# Side-chain edits in a nanobody against a TusE/DsrC/DsvC family sulfur relay protein

Target, a sulfur relay protein from Pseudomonadota: MNEAENTMTHDGEIPVYDAVKDLSNDELEQTVKKNAAAKNFTLNDEHWGVIHTLVDHYRNDCQTRDCLAAHEQMRFLEEAYESEGGSKYLYMLFDTPDLEKRGVLTQIHELAGLPGLRLDTDKGFGTAF

Starting nanobody: QVQLQESGGGLVQAGDSLRLSCAASGRIPIILRMGWFRQAPGKEREFVAASSYETRYADSVKGRFTISRNNAKNTVYLQMNSLKPEDTAVYYCVAKVVTRDPDTGSYSLQDYWGQGTQVTVSS

Predicted complex (target, then binder):
């Protein structure tokens, strides 16, 4: 039995690798086209490039990690696209008014049908004690 | 490794049209952008056109050249209309490719260049 298909992670989350390990590029592209159409969003070649980059990263680097920490995956994209301007480039592509400014990584996951992201609400310290 | 194969160059007269093609082959990772540069004798290589989130053209070719891309074939085309002697150059295909370093897992962009195809426009 494959862990992704029938179980959740220790934290009750589905690892991103389990969502992509058997996902073909054709299936990914069909999902992205459907969801972009639902958002009235016109995809261009660079949107496709970034989406495929993130999924390729998940396929190669997330076999033993859940890869749901949003800040880590956003840092990955910023570093991968540093020569194009990093976060500025990514926000130009994915955080536009016609996408309701939902943030780069959230938009990509929604377009690609990937599991929900773990938002970083813990800023490092619990200070009550 | 990506390999780029250009075709369609040749000798034509001013006012004629040519269509260049460039196909990417090999184990092709993610191609972010494809485009064309050219280099005339004694001059530096200059940008011509790129297929990107917005199609871009050098001012000298706007309205005469059209770039298009067939993503299923990883092929870019340059339709060159109303050619002038000033368009004489070697035309190079370029692809900006997202690559993964298997040793570090780092991703970055890298440019791959074709060998070039000669376009000669006689008056």
């Amino acid at each position: 039995m494959n862990e992704a298909e029938n179980t959740m992670t220790h934290d009750g989350e589905i690892p991103v690798y389990d969502a992509v390990k058997d996902l073909s590029n054709d299936e990914l592209e069909q999902t992205v086209k459907k969801n972009a159409a639902a958002k009235n969003f016109t995809l261009n070649d660079e949107h496709w490039g970034v989406i495929h980059t993130l999924v390729d990263h998940y396929r190669n680097d997330c076999q033993t990690r859940d890869c749901l920490a949003a800040h880590e995956q956003m840092r990955f994209l910023e570093e991968a696209y540093e020569s194009e301007g990093g976060s500025k480039y990514l926000y130009m592509l994915f955080d536009t008014p016609d996408l309701e400014k939902r943030g780069v990584l959230t938009q990509i996951h929604e377009l690609a049908g990937l599991p929900g992201l773990r938002l970083d609400t813990d800023k490092g310290f619990g200070t009550a004690f | 490794q990506v390999q780029l194969q250009e075709s369609g160059g040749g000798l034509v007269q001013a006012g004629d049209s040519l269509r260049l093609s460039c196909a990417a082959s090999g184990r092709i990772p993610i191609i972010l952008r494809m485009g064309w540069f050219r280099q005339a004798p004694g001059k530096e290589r200059e940008f011509v056109a790129a297929s990107s989130y917005e199609t871009r053209y050098a001012d000298s070719v706007k309205g005469r050249f059209t770039i298009s891309r067939n993503n299923a074939k990883n092929t870019v085309y340059l339709q060159m209309n109303s050619l002038k002697p000033e368009d004489t150059a070697v035309y190079y295909c370029v692809a900006k490719v997202v690559t993964r370093d298997p040793d570090t897992g780092s991703y970055s962009l890298q440019d791959y260049w074709g060998q070039g195809t000669q376009v000669t426009v006689s008056s």

The site was largely helical, with acidic side chains among aromatic ones. In the nanobody's CDR1, I30 lay against target G49, H52, T53 and D56, L32 touched target E46, G49 and Y81, and R33 formed salt bridges with target E46 and E84. Y53 of CDR2 sat by target N44, while framework residues R69 and N71 engaged target D45. In CDR3, R100 paired with target D61, Y107 lay among target D56, H57, F76 and A80, and V98 and L109 met target Y81.

All structures and effects on binding were computed, not measured. Numbering is sequential along each chain, not by an antibody scheme, and residues are the nanobody's unless marked as the target's.

## CDR3 and CDR1 on the helical face

The first candidate, Y107L with S108N, scored far below the starting design. Y107 had hydrogen-bonded to target D56 and to the backbone of target D56 and H57, whereas S108 only grazed target A80. The candidate had no reliable pose, plausibly because leucine lacks both the ring and the hydroxyl, although the edits were not separated.

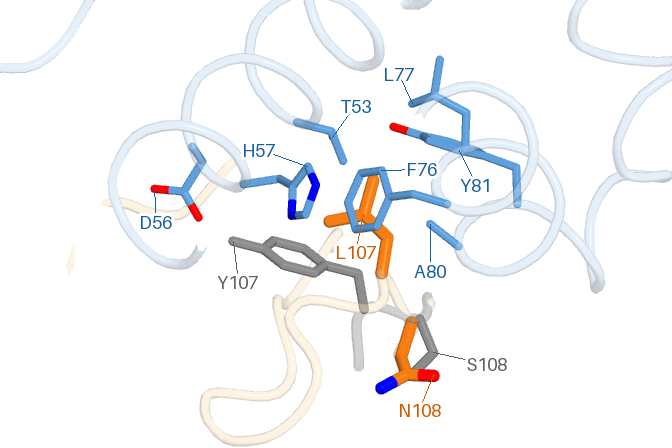
Y107L and S108N on the earlier pose near target D56, H57, F76 and A80, with old side chains gray, new ones orange and target residues blue. These views use one predicted model apiece and draw its polar contacts as dashes; the text goes by what most predictions agree on, which may be fewer bonds.

P29L with L109H was predicted to improve binding and became the working design. L29 reached target D56, where proline had made no lasting contact. L109 had rested against target Y81 and E84; histidine stayed against Y81 and hydrogen-bonded to target T53 and Y81, suggesting that a polar ring suits these hydroxyl-bearing neighbors. The pose also shifted: L32 left target E46 and Y81 for W48, I30 lost target G49, and R33 paired with target D45.

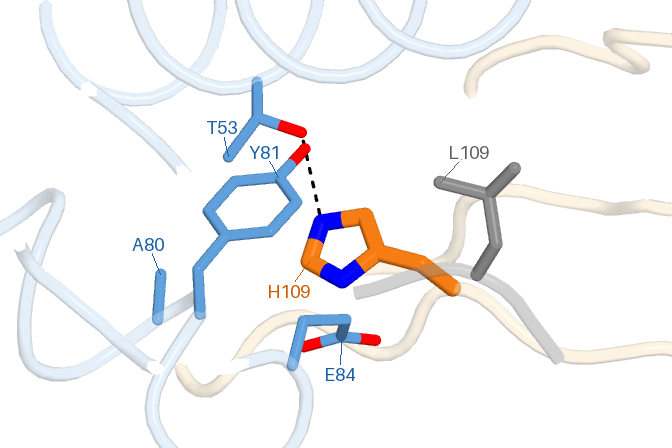
L109H near target T53, Y81 and E84, with the old binder laid onto the new pose.

Predicted binding was much weaker with L32P and R100W. L32 had covered target W48 and G49, and R100 had touched target N60 and paired with D61. No dependable pose emerged. Proline may have distorted CDR1, and tryptophan could not supply the positive charge.

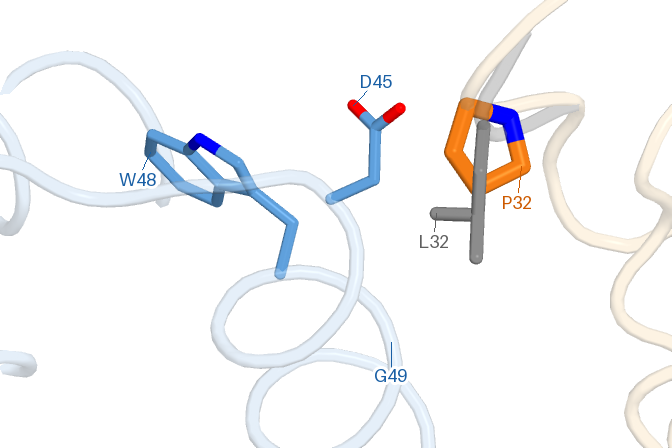
L32P on the earlier pose, beside target D45, W48 and G49.

R56K with H109L was a far poorer predicted binder and could not be placed with confidence. R56 had no consistent target contact and lysine kept its charge, so the likelier cause was losing the histidine's hydrogen bonds to target T53 and Y81.

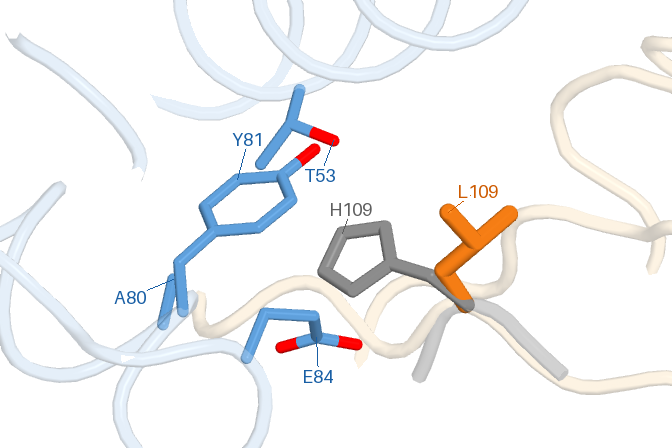
H109L on the earlier pose, near target T53, A80 and Y81.

Paired with I30T, H109L again scored far below the working design, with no settled pose. Threonine made the side chain against target H52 smaller and more polar, but the shared edit pointed to position 109. Leucine had served there in the starting design, so the shifted pose may have depended on histidine.

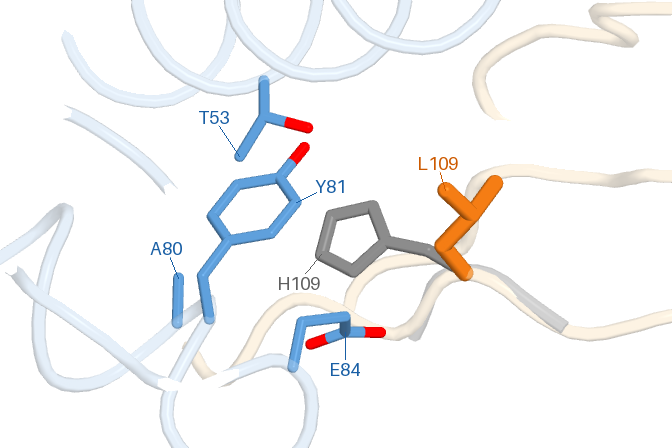
H109L overlaid on the earlier pose, with target T53, Y81 and E84.

## CDR2 and the neighboring loop contacts

Y53W with R100N was expected to hurt binding severely. Y53 had lain against target L43 and N44, where tryptophan may have been too bulky, and the short, neutral asparagine could not reproduce the salt bridge to target D61. No reliable new contacts were available to distinguish these explanations.

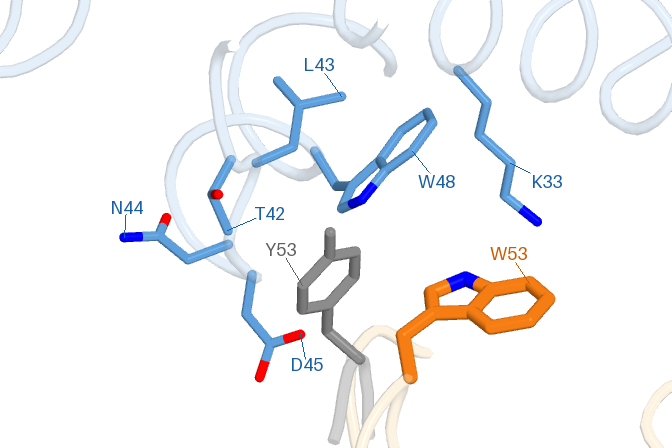
Y53W on the earlier pose, near target L43, N44 and W48.

The candidate carrying L32A and Y53Q scored far lower than the working design, and its placement was uncertain. Alanine shortened the side chain that had covered target W48 and G49, while glutamine removed the ring beside target L43 and N44. Both probably gave up useful nonpolar surface.

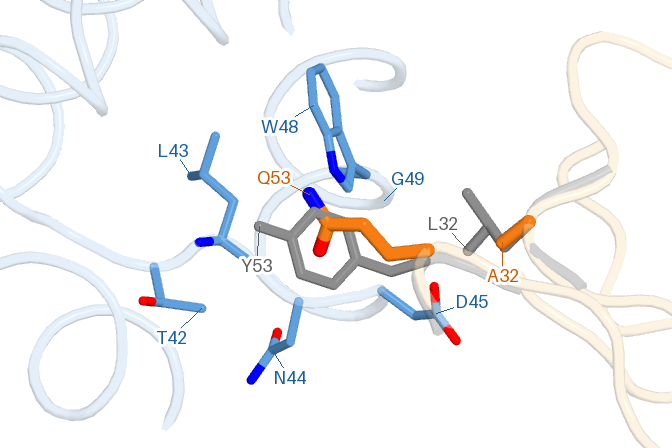
Y53Q and L32A on the earlier pose, near target L43, N44, W48 and G49.

I30F with H109G was predicted to impair binding greatly and yielded no trustworthy pose. Glycine left nothing to hydrogen-bond with the side chains of target T53 and Y81 and may have loosened CDR3. Phenylalanine may also have crowded target H52, the partner of I30.

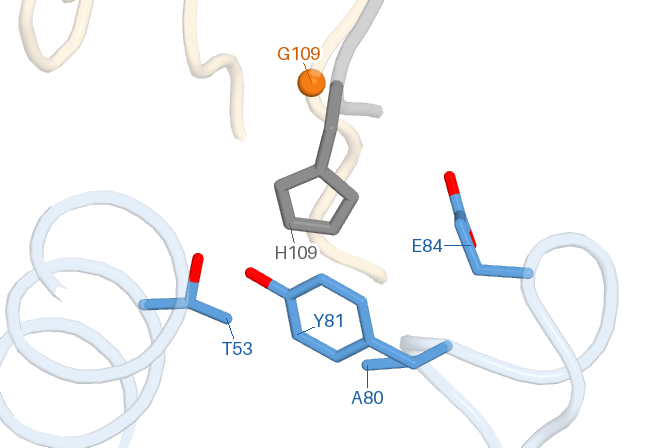
H109G on the earlier pose, facing target T53, A80 and Y81.

With R33H and Y53H, predicted binding was far weaker and the pose unresolved. Histidine is shorter than arginine and mostly neutral, so it was probably a poor partner for target D45. At position 53 it offered target L43 and N44 a smaller ring.

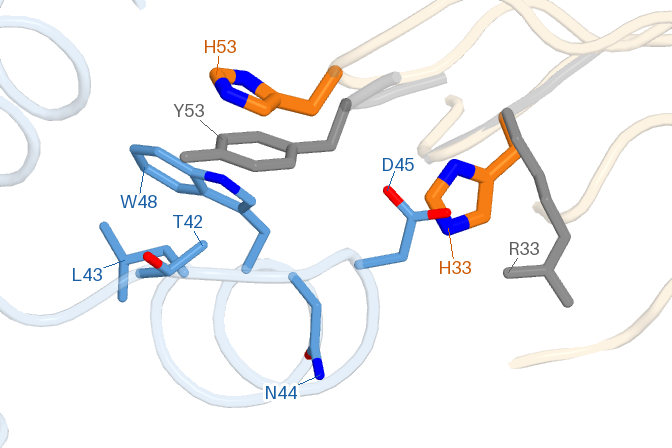
Y53H and R33H on the earlier pose, near target L43, N44 and D45.

I30V with S106R scored above the working design, and both edits were carried forward. Valine retained the contact with target H52, and position 106 had no stable partner before or after. L29 gained a backbone hydrogen bond with target N25, while R100 lost its salt bridge to target D61. These contacts did not clearly explain the gain, though added positive charge may have suited the acidic target.

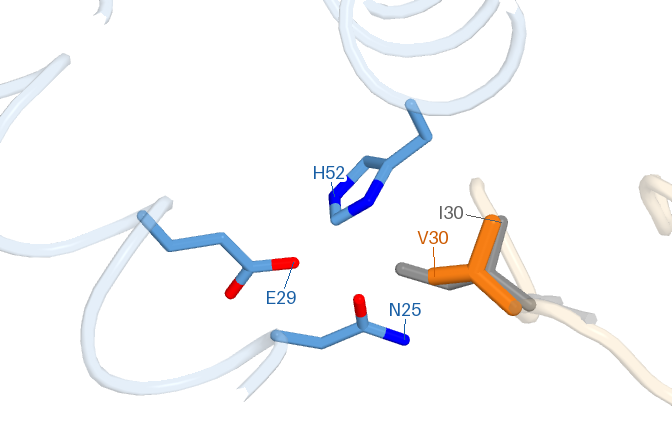
I30V beside target N25, E29 and H52.

## The acidic residues around the site

R100E with Y107P made a much poorer predicted binder that lacked a credible pose. R100 had still touched target N60, and glutamate there would bring a negative charge near target D61. Proline removed the ring lying on target T53, D56 and F76, along with tyrosine's hydrogen bonds to target D56 and H57.

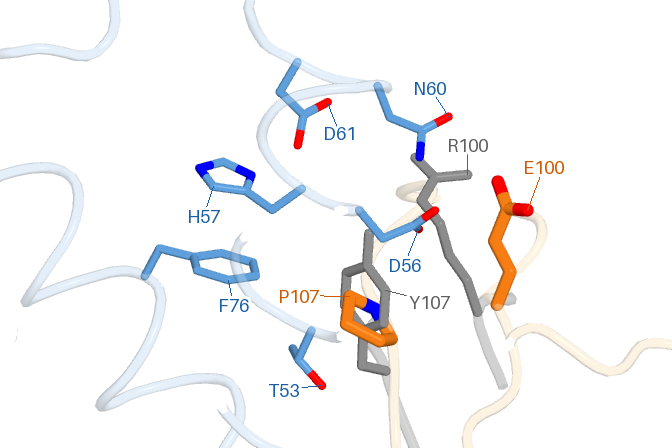
Y107P and R100E on the earlier pose, near target D56, H57, N60, D61 and F76.

R33E with Y53I was expected to hurt binding badly. Here the pose was defined, and the salt bridge to target D45 gave way to two negative charges close together. Y53, which by then hydrogen-bonded to target E29 and lay against target K33 and W48, became an isoleucine touching target L43, N44 and W48. Repulsion and the lost hydrogen bond probably outweighed the restored pairing of R100 with target D61.

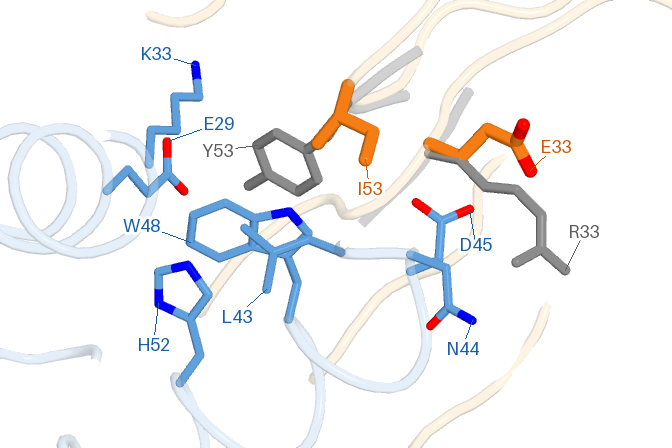
Y53I and R33E among target E29, L43, N44, D45 and W48.

Y53D with Y107Q scored far below the working design, leaving no dependable pose. Aspartate placed an acid where tyrosine had bonded to target E29 and covered target W48. Glutamine can form hydrogen bonds, but presumably could not replace the broad ring against target T53, D56 and F76.

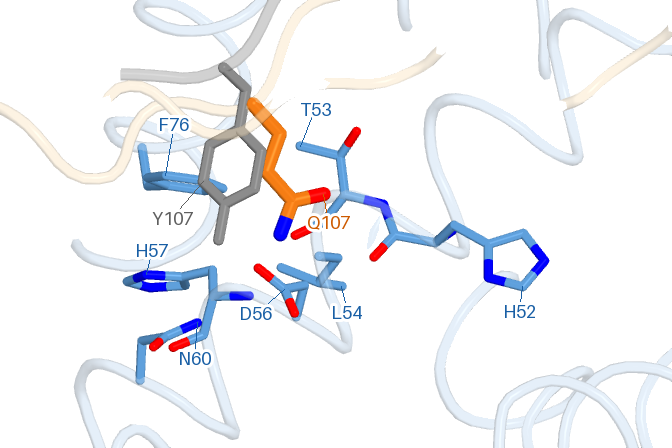
Y107Q on the earlier pose, near target T53, D56, H57 and F76.

Predicted binding was stronger with L29V and S52K, which both entered the working design. Valine preserved the backbone hydrogen bond with target N25 and the contact with target D56. S52 had only brushed target D45, whereas lysine formed a salt bridge with target E29, a plausible but unisolated source of the gain. Y53 added a hydrogen bond to target H52, Y107 bonded to the backbone of target D56, and R100 paired again with target D61. R33 lost its packing against target D45 but kept the salt bridge.

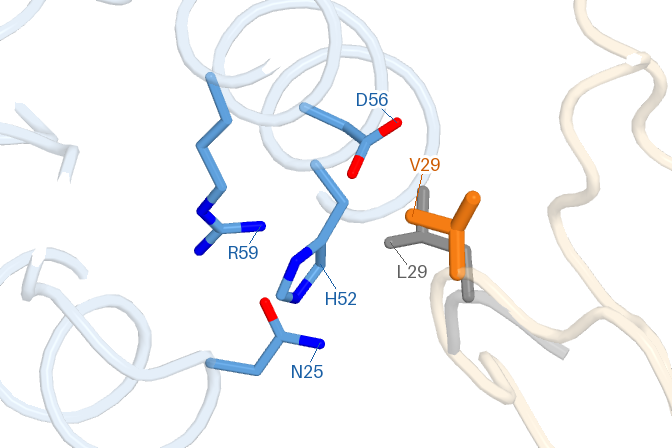
L29V near target N25, H52, D56 and R59.

R100F with H109L was predicted to impair binding sharply, and no pose could be assigned with confidence. The nonpolar replacements could provide neither the salt bridge to target D61 nor the hydrogen bonds to target T53 and Y81. Hydrophobic bulk apparently did not compensate.

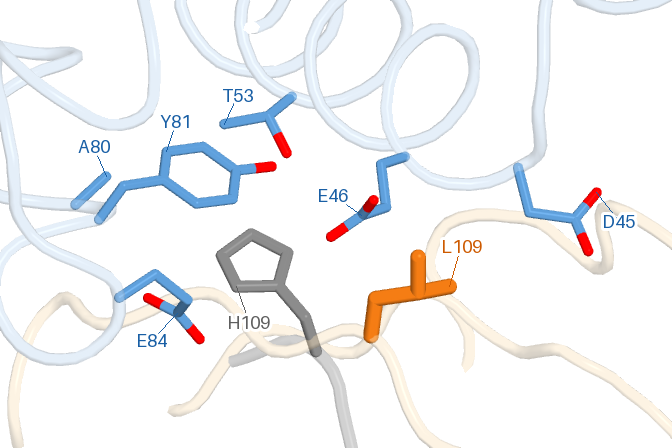
H109L with target T53, A80, Y81 and E84.

## The whole interface

The best design carried P29V, I30V, S52K, S106R and L109H. It was a far better predicted binder than the start, with a confidently modelled interface.

Final nanobody: QVQLQESGGGLVQAGDSLRLSCAASGRIVVILRMGWFRQAPGKEREFVAASKYETRYADSVKGRFTISRNNAKNTVYLQMNSLKPEDTAVYYCVAKVVTRDPDTGRYSHQDYWGQGTQVTVSS

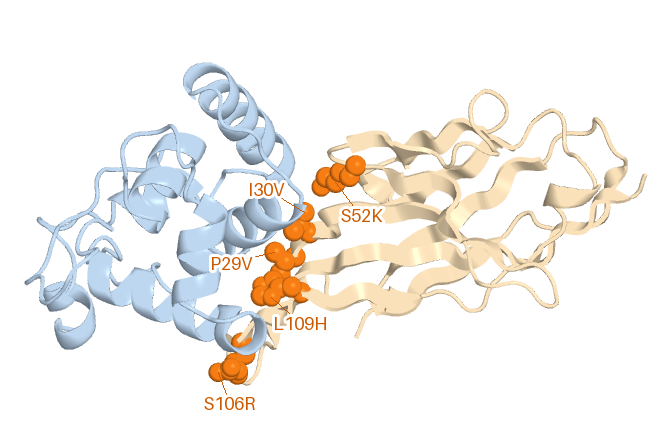
The final complex, with the target pale blue, the binder pale orange and side chains that differ from the start as orange spheres.

The predictions favored polar rings that both pack and hydrogen-bond: Y53 at target E29, W48 and H52, Y107 at target D56, H57 and F76, and H109 at target T53 and Y81. They also favored positive side chains opposite the acids, with R33 at target D45, K52 at target E29 and R100 at target D61, although that last bridge came and went. Modest aliphatic residues completed the interface, with V29 at target D56, V30 at target H52 and L32 over target W48 and G49.

Because edits came in pairs, individual contributions remained inferences. Within that limit, the predictions argued against replacing either tyrosine, putting leucine or glycine at 109, putting alanine or proline at 32, and neutralizing or reversing the charge at 33 or 100.